The target is a bacterial WYL domain-containing protein. The site of interest lies toward the C-terminal end of the sequence shown, where helical residues, a short stretch of strand and the adjoining loops form the surface that faces the binder, an antibody Fv.

Target sequence: MLPNTIQLISQAIKEKRCIAVRYHDQRQIRVVEPHAVYTDERGELVMDGYQTRGHSASGRPPPFWRPFRMSKITAVSVLKETFQPRVAEGFSANRLKYRSGLVAIVQDSQPAFAYVYPAQTTEIGPHLPDGLRR

Starting design: VH: QVQLVQSGAEVKKPGSSVKVSCKASGYTFTSYVIHWVRQAPGQGLEWMGIIFPKDDSPYYNQRFKGRVTITADESTSTAYMELSSLRSEDTAVYYCARDGESIIALEYWGQGTLVTVSS VL: DIVMTQTPLSLSVTPGQPASISCRSSQSLVDSYGNTQLHWYLQKPGQSPQLLIYKVSNRASGVPDRFSGSGSGTDFTLKISRVEAEDVGVYYCMQSRQLPYTFGQGTKLEIK

The two are predicted to dock like this:
């Protein structure tokens, strides 16, 4: 398990900040609104993310929901871009999968903060976010 | 106002099944978890399981060894609990209850349904 | 499963006197957000249970301020500063930290 990945994604969830991820064996970048990190029925860590931009192995164009296996995330960077919980798109904190092994989930109680992004926040290389600019 | 109104008392024989209903009103039914809790005569509260109606996703206390089935019907705003292979030990009052706003605590309770299992 | 243990199981109190009920969990009830998922219910005779206190110390709507909750981690206390006749019934603690959710055995409060 990558030592920073859980902490960075949990922080992004708490602050409602988008993330850029490299996933599995793919070098292309995905921009994701991370909504929850939890353990699945096999005990593996999963991030429920709403992907808004970037690569899809199936060719399905964003936006869509995707459960990201945390062990398959090879790079992560927390972005300054913020989001609101995608309730209209099907997010609910009351889903039962979030009641067993929850690590982090978006909450209504905190506004997004605007601040200077720390230089030591991990960027996943020069490919971010050049190919995903909108 | 949030209300949970349960079906009436039942008398059942051992080995049969019972299905208790819980009709919800005063809130968006699909947005909240419904719990089922029972209480045998003179005994404490025993948590049986939950359902999130939006995705029809139940979780069961394993103490019931697959005898419990919890369902929800969005069109009628009604949750159901079915207990099969009834035993005399299943004689109890059965409650439905809903989570509170932003808390995982049983804020709203049905009136209870007495199920008596006797031969 | 998290085991919830209440003491005492029965309590007899003179009206106007304080009462204290203890609840102990077999594991910490603190979740990943720092909330402690411990709740108290009162079941008055012939009634459904009602929520008294949620997340250790927060009174539910309509609950008099003579009821207070405290504790941390695994040890919790419900206090009634001045017991009244309407307080008779059975008090339950409950954890919602992890499935399956569990209740304490209950503490019966009676008036002397």
């Amino acid at each position: 398990m990558l030592p920073n990945t859980i902490q960075l994604i949990s922080q992004a969830i708490k602050e409602k900040r988008c993330i850029a991820v490299r996933y599995h064996d793919q070098r292309q970048i995905r921009v994701v609104e991370p909504h929850a990190v939890y353990t699945d029925e096999r005990g593996e860590l999963v991030m429920d993310g709403y992907q808004t931009r970037g690569h899809s192995a199936s060719g399905r164009p964003p936006p869509f929901w995707r459960p990201f296996r945390m062990s398959k995330i090879t790079a992560v960077s927390v972005l300054k871009e913020t989001f609101q919980p995608r309730v209209a798109e099907g997010f609910s904190a009351n889903r039962l999968k979030y009641r067993s092994g929850l690590v982090a989930i978006v909450q209504d109680s905190q506004p997004a903060f605007a601040y200077v992004y720390p230089a030591q926040t991990t960027e996943i290389g020069p490919h971010l976010p050049d190919g995903l600019r909108r | 106002q949030v209300q949970l109104v349960q079906s009436g008392a039942e008398v059942k024989k051992p080995g049969s099944s019972v299905k208790v209903s819980c009709k919800a009103s005063g809130y968006t039914f699909t947005s909240y978890v419904i719990h089922w809790v029972r209480q045998a005569p003179g005994q404490g509260l025993e948590w049986m399981g939950i359902i999130f109606p939006k995705d029809d996703s139940p979780y069961y206390n394993q103490r019931f060894k697959g005898r419990v089935t919890i369902t929800a019907d969005e069109s009628t705003s009604t949750a159901y609990m079915e207990l099969s292979s009834l035993r005399s030990e299943d004689t109890a009052v059965y409650y439905c209850a809903r989570d509170g706003e932003s808390i995982i605590a049983l804020e709203y309770w049905g009136q209870g349904t007495l199920v008596t299992v006797s031969s | 499963d998290i085991v919830m243990t209440q003491t005492p199981l029965s309590l007899s109190v003179t009206p106007g006197q304080p009462a204290s009920i203890s609840c102990r969990s077999s594991q910490s009830l603190v979740d990943s957000y720092g909330n402690t998922q411990l709740h108290w219910y009162l079941q008055k005779p012939g009634q459904s249970p009602q929520l008294l206190i949620y997340k250790v110390s927060n009174r539910a709507s309509g609950v008099p301020d003579r009821f207070s909750g405290s504790g941390s981690g695994t040890d919790f206390t419900l206090k009634i500063s001045r017991v009244e006749a309407e307080d008779v019934g059975v008090y339950y603690c409950m954890q919602s930290r992890q499935l399956p959710y569990t209740f304490g055995q209950g503490t019966k409060l009676e008036i002397k």

All structures and binding outcomes described here are computed predictions, and none has been measured in an experiment. Numbering runs sequentially along each chain, without a standard antibody scheme. Binder residues are labelled heavy-chain or light-chain.

In the starting model, heavy-chain Phe52 lies against target Ser92, Asn94, Arg95 and Leu96. Nearby, heavy-chain Ile50 touches target Leu96, heavy-chain Asp55 forms a salt bridge with target Arg95, and the backbone of heavy-chain Ser31 hydrogen-bonds to target Asn94. Target Arg99 is surrounded by heavy-chain Val33, Asp99 and Ile104 and light-chain Leu99 and Tyr101. Light-chain Ser32 and Tyr33 meet the target strand from Val103 to Ile105. This design is the first running best.

The first variant, light-chain Tyr33Ser in CDR-L1, scores below the running best. The tyrosine rests against target Ala104 and Ile105 and hydrogen-bonds to the Ile105 backbone. Serine keeps a hydroxyl but holds it much closer to the main chain, so it may fall short of the strand. The variant cannot be placed reliably on the target, which leaves that explanation an inference.

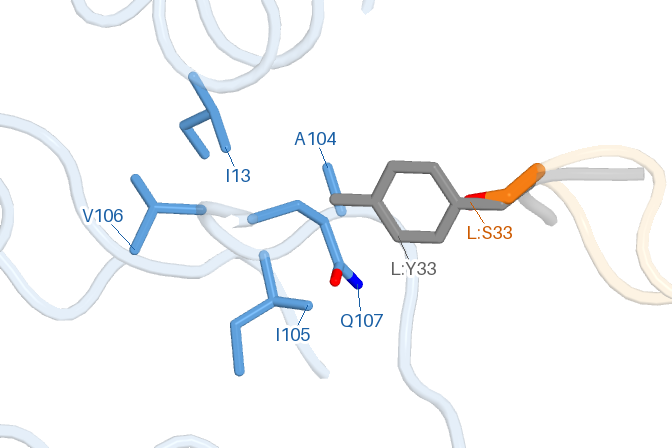
Light-chain Tyr33Ser is laid onto the earlier pose near target Ala104, Ile105 and Gln107, with the old side chain gray, the new one orange and target residues blue. Only one of the repeated predictions is pictured each time, with dashes for its possible hydrogen bonds; the description keeps to bonds found in a majority of the models.

With light-chain Tyr33His, predicted binding is also reduced. Histidine offers an aromatic ring and hydrogen-bonding atoms, but in a different geometry that may not reproduce tyrosine's fit against target Ile105. No dependable pose emerges to check this, though a ring alone appears insufficient.

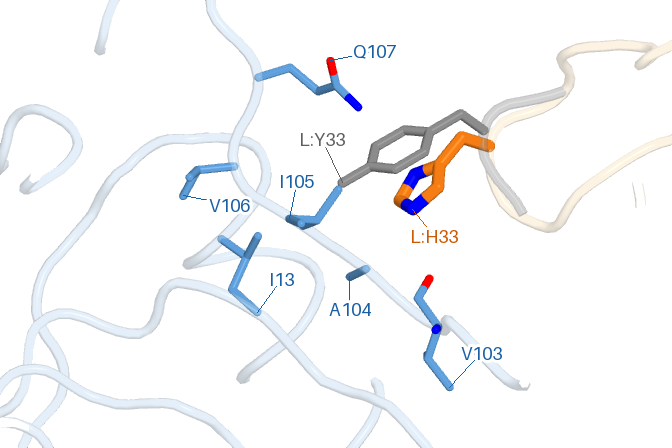
Light-chain Tyr33His is overlaid on the earlier pose beside target Ile13 and Val103 through Gln107.

Heavy-chain Phe52Asn, in CDR-H2, scores below the running best. The phenyl ring spreads across target Ser92 and Asn94 through Leu96. A small neutral amide probably gives up much of that surface without enough in return, but the variant's placement is too uncertain to assign new contacts.

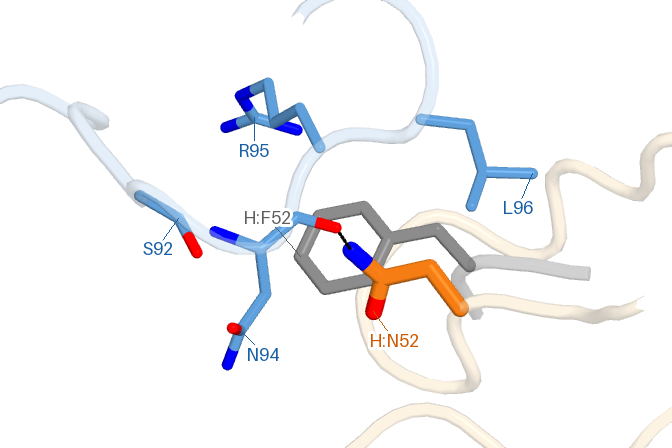
Heavy-chain Phe52Asn is shown with target Ser92, Asn94, Arg95 and Leu96.

Light-chain Tyr101Thr, in CDR-L3, reduces predicted binding. Tyrosine hydrogen-bonds to target Arg99, with its ring acting as a rigid spacer for the hydroxyl. Threonine's hydroxyl sits on a short, branched side chain and probably cannot span the same distance. The prediction does not settle on a pose for this variant.

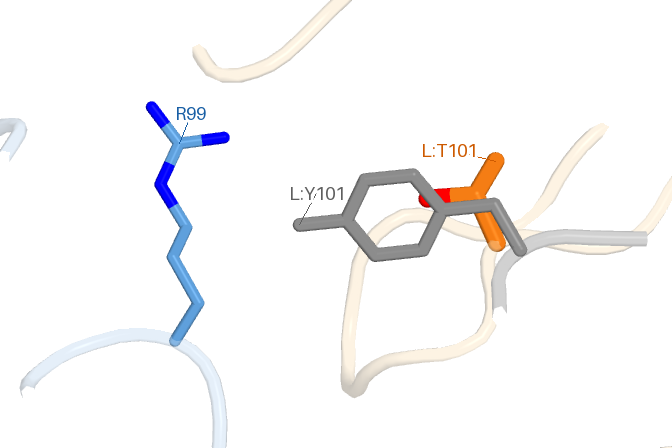
Light-chain Tyr101Thr is shown beside target Arg99.

The variant carrying heavy-chain Phe52Gln falls below the running best. Glutamine is one methylene longer than asparagine, yet it too leaves the complex without a trustworthy arrangement. Neither neutral amide seems to make up for the ring's contacts around target Arg95 and Leu96.

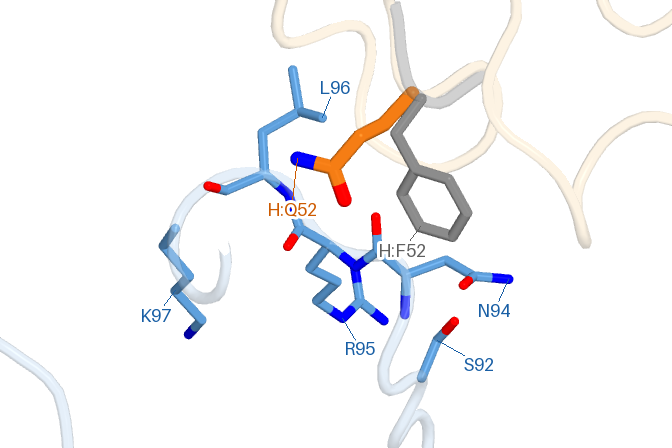
Heavy-chain Phe52Gln is laid onto the earlier pose among target Ser92 and Asn94 through Lys97.

Predicted binding is reduced by heavy-chain Ile50Leu in CDR-H2. Isoleucine makes a hydrophobic contact with target Leu96, a helical residue. Leucine is equally large and similarly nonpolar, but branches one carbon farther from the backbone. Its own contacts cannot be read with confidence, though the result suggests that shape matters here even in a conservative edit.

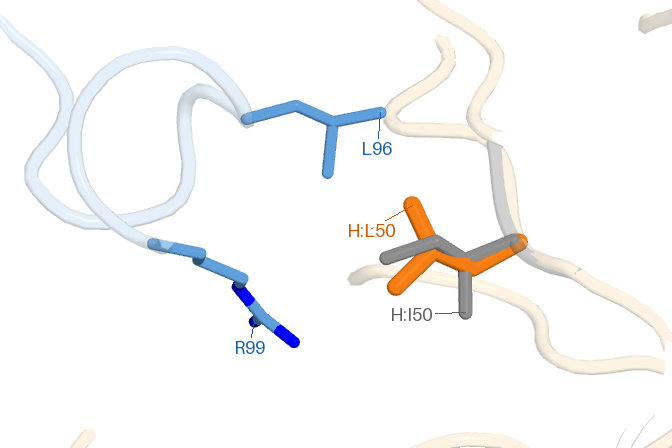
Heavy-chain Ile50Leu is superimposed on the earlier pose near target Leu96 and Arg99.

Light-chain Ser32Ile, in CDR-L1, scores above the running best. Serine touches target Val103 and hydrogen-bonds to its backbone, whereas isoleucine lies against both Leu102 and Val103. The hydrogen bond disappears, and neighbouring light-chain Tyr33 loses its contact with target Ala104. Covering nonpolar surface plausibly outweighs these losses, since a hydrogen bond at an interface often just replaces one made to water. The edit is carried forward.

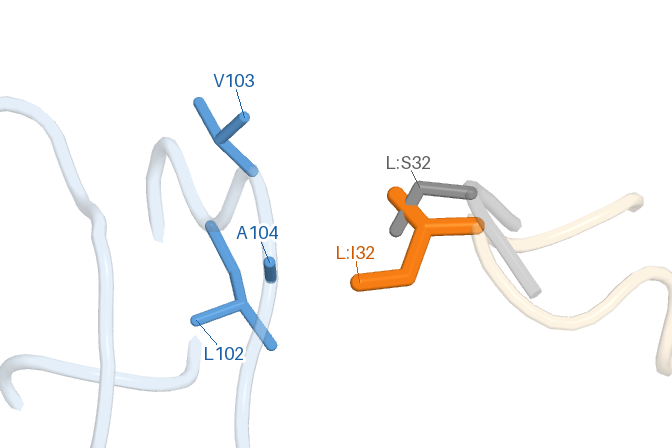
Light-chain Ser32Ile is shown with target Leu102, Val103 and Ala104, with the old binder laid onto the new pose.

Adding heavy-chain Phe52Asp greatly improves predicted binding. In place of the ring's broad contact, aspartate forms a salt bridge with target Arg95 and hydrogen-bonds to the backbone of Leu96 while still touching that residue. The surroundings reorganize as well. The backbones of heavy-chain Thr30 and Ser31 now hydrogen-bond to target Arg95, and heavy-chain Lys54 leans against it. Heavy-chain Ser31 gives up its bond to target Asn94, and heavy-chain Asp55 loses its salt bridge to target Arg95.

Asparagine is nearly the same size as aspartate and scored lower, so the negative charge is the likely advantage, although the amides were tried before light-chain Ser32Ile was present. The running best now carries both edits.

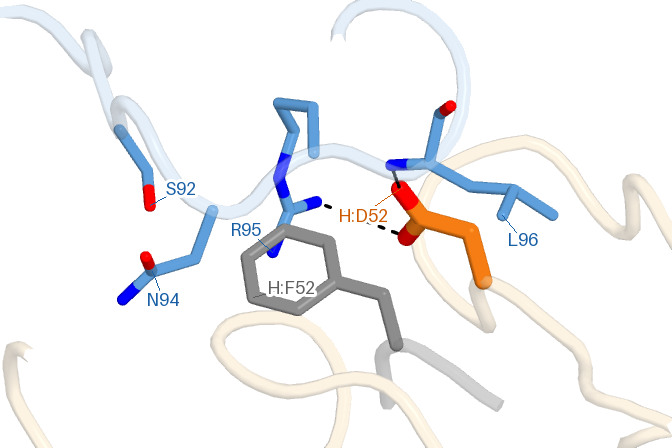
Heavy-chain Phe52Asp is shown among target Ser92, Asn94, Arg95 and Leu96.

Heavy-chain Pro58Thr, also in CDR-H2, scores above that design. Proline and threonine each only graze target Leu96, and a backbone hydrogen bond from heavy-chain Glu101 to target Asn94 is lost, so the contacts do not explain the gain. Removing proline's backbone constraint might let the region settle differently, but this is conjecture. The edit joins the running best.

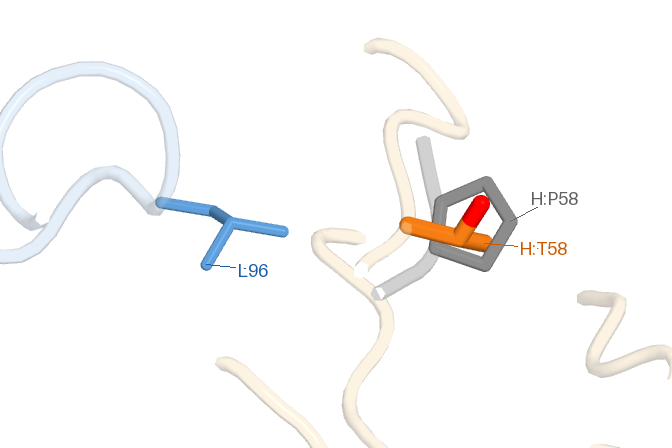
Heavy-chain Pro58Thr is shown near target Leu96.

Light-chain Tyr33Gln leaves predicted binding essentially unchanged. In the running best, the tyrosine now contacts target Leu102, Ile105 and Gln107. Glutamine keeps the Gln107 contact and hydrogen-bonds to the Ile105 backbone. Elsewhere, heavy-chain Glu101 regains its backbone bond to target Asn94, while light-chain Leu99 loses contact with target Arg99.

The gains and losses seem to cancel. A long, flexible polar side chain may reach the strand in a way that serine and histidine do not, though those were tried in the starting design. The running best keeps tyrosine.

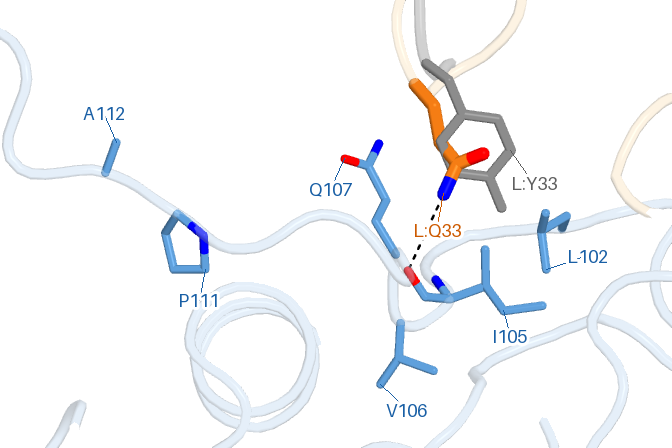
Light-chain Tyr33Gln is shown with nearby target residues including Leu102, Ile105, Gln107 and Ala112.

Heavy-chain Ile50Glu scores far below the running best. It puts a charged group where isoleucine meets the nonpolar side chain of target Leu96, and no reliable pose results. A carboxylate is costly to strip of water unless a partner compensates, which may be why an acid suits heavy-chain position 52, beside target Arg95, but not position 50.

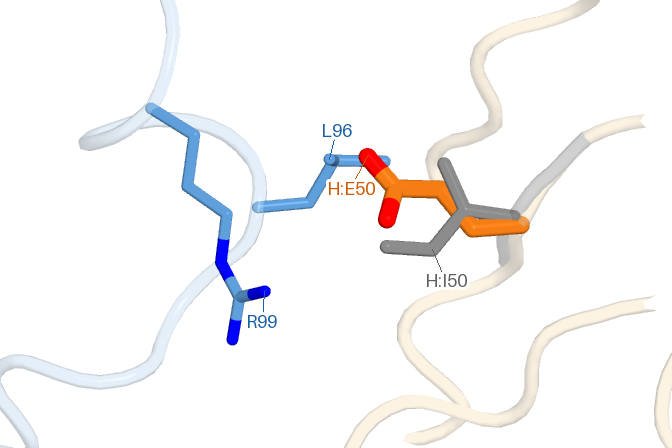
Heavy-chain Ile50Glu is overlaid on the earlier pose near target Leu96 and Arg99.

With light-chain Tyr101Val, predicted binding is sharply reduced. The hydrogen bond to target Arg99 is gone, valine finds no consistent contact with the target, and the binder shifts position. Valine and threonine are both short and branched, and both score lower than tyrosine, suggesting that this position needs reach whether or not a hydroxyl is present.

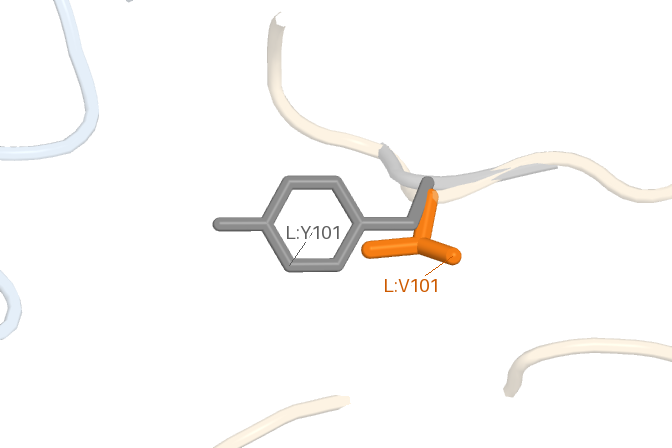
Light-chain Tyr101Val is shown with the old binder laid onto the new pose and no target residue close enough to draw.

Light-chain Leu99Ile, in CDR-L3, also lands far below the running best. Leucine presses against target Arg99, whereas isoleucine only brushes Leu96 and Arg99 in a shifted pose. Arginine has a hydrocarbon stem and a flat head against which nonpolar groups can rest. Moving the branch toward the binder's backbone probably spoils such a fit.

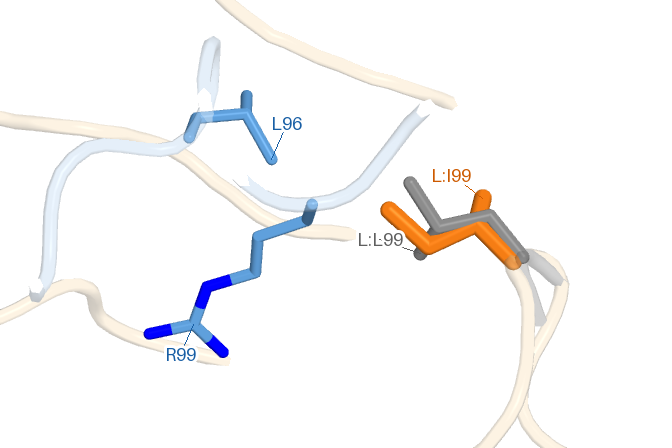
Light-chain Leu99Ile is shown near target Leu96 and Arg99, with the old binder superimposed on the new pose.

Heavy-chain Asp99Gly, in CDR-H3, greatly reduces predicted binding. Aspartate forms a salt bridge with target Arg99, while glycine has no side chain and makes no lasting contact. Heavy-chain Val33 also loses touch with that arginine, and the return of the backbone bond from heavy-chain Glu101 to target Asn94 does not compensate. Losing the charge pair is the likeliest cause, perhaps compounded by a more flexible loop.

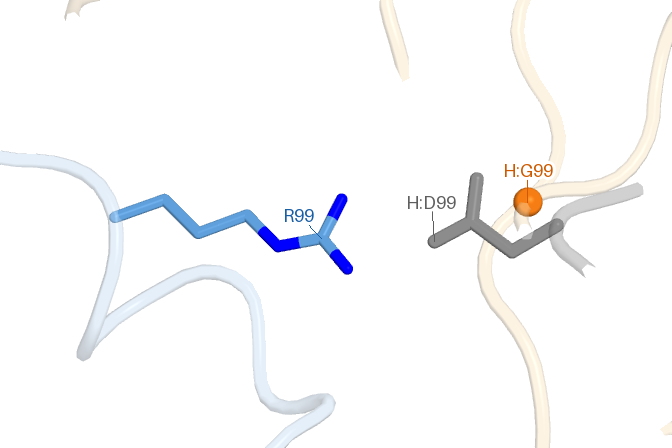
Heavy-chain Asp99Gly is shown beside target Arg99.

The best design overall combines light-chain Ser32Ile with heavy-chain Phe52Asp and Pro58Thr. It scores far above the start, and its interface is predicted with moderate confidence.

Final design: VH: QVQLVQSGAEVKKPGSSVKVSCKASGYTFTSYVIHWVRQAPGQGLEWMGIIDPKDDSTYYNQRFKGRVTITADESTSTAYMELSSLRSEDTAVYYCARDGESIIALEYWGQGTLVTVSS VL: DIVMTQTPLSLSVTPGQPASISCRSSQSLVDIYGNTQLHWYLQKPGQSPQLLIYKVSNRASGVPDRFSGSGSGTDFTLKISRVEAEDVGVYYCMQSRQLPYTFGQGTKLEIK

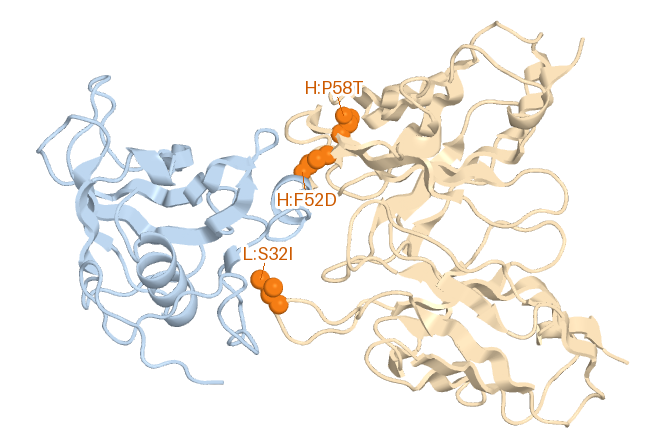
The whole final complex is shown with the target pale blue, the binder pale orange and the side chains that differ from the start as orange spheres.

Against this target, the predictions favor a binder that gives each of the site's two arginines an acidic partner. Target Arg95 is best served by aspartate at heavy-chain position 52, accompanied by backbone hydrogen bonds from CDR-H1. Around target Arg99, the preferred set is heavy-chain Asp99 for charge, light-chain Tyr101 for a long-reaching hydrogen bond and light-chain Leu99 for a close nonpolar fit. Isoleucine is favored at heavy-chain position 50, against target Leu96, and at light-chain position 32, against target Leu102. Light-chain position 33 accepts tyrosine or glutamine, and heavy-chain position 58 does better with threonine than proline for reasons that remain unclear.

The predictions disfavor neutral amides at heavy-chain position 52, glutamate facing target Leu96, serine or histidine at light-chain position 33, and shortening the polar side chains that hold target Arg99. They also argue against treating leucine and isoleucine as interchangeable at heavy-chain position 50 or light-chain position 99, where the location of the branch appears to matter.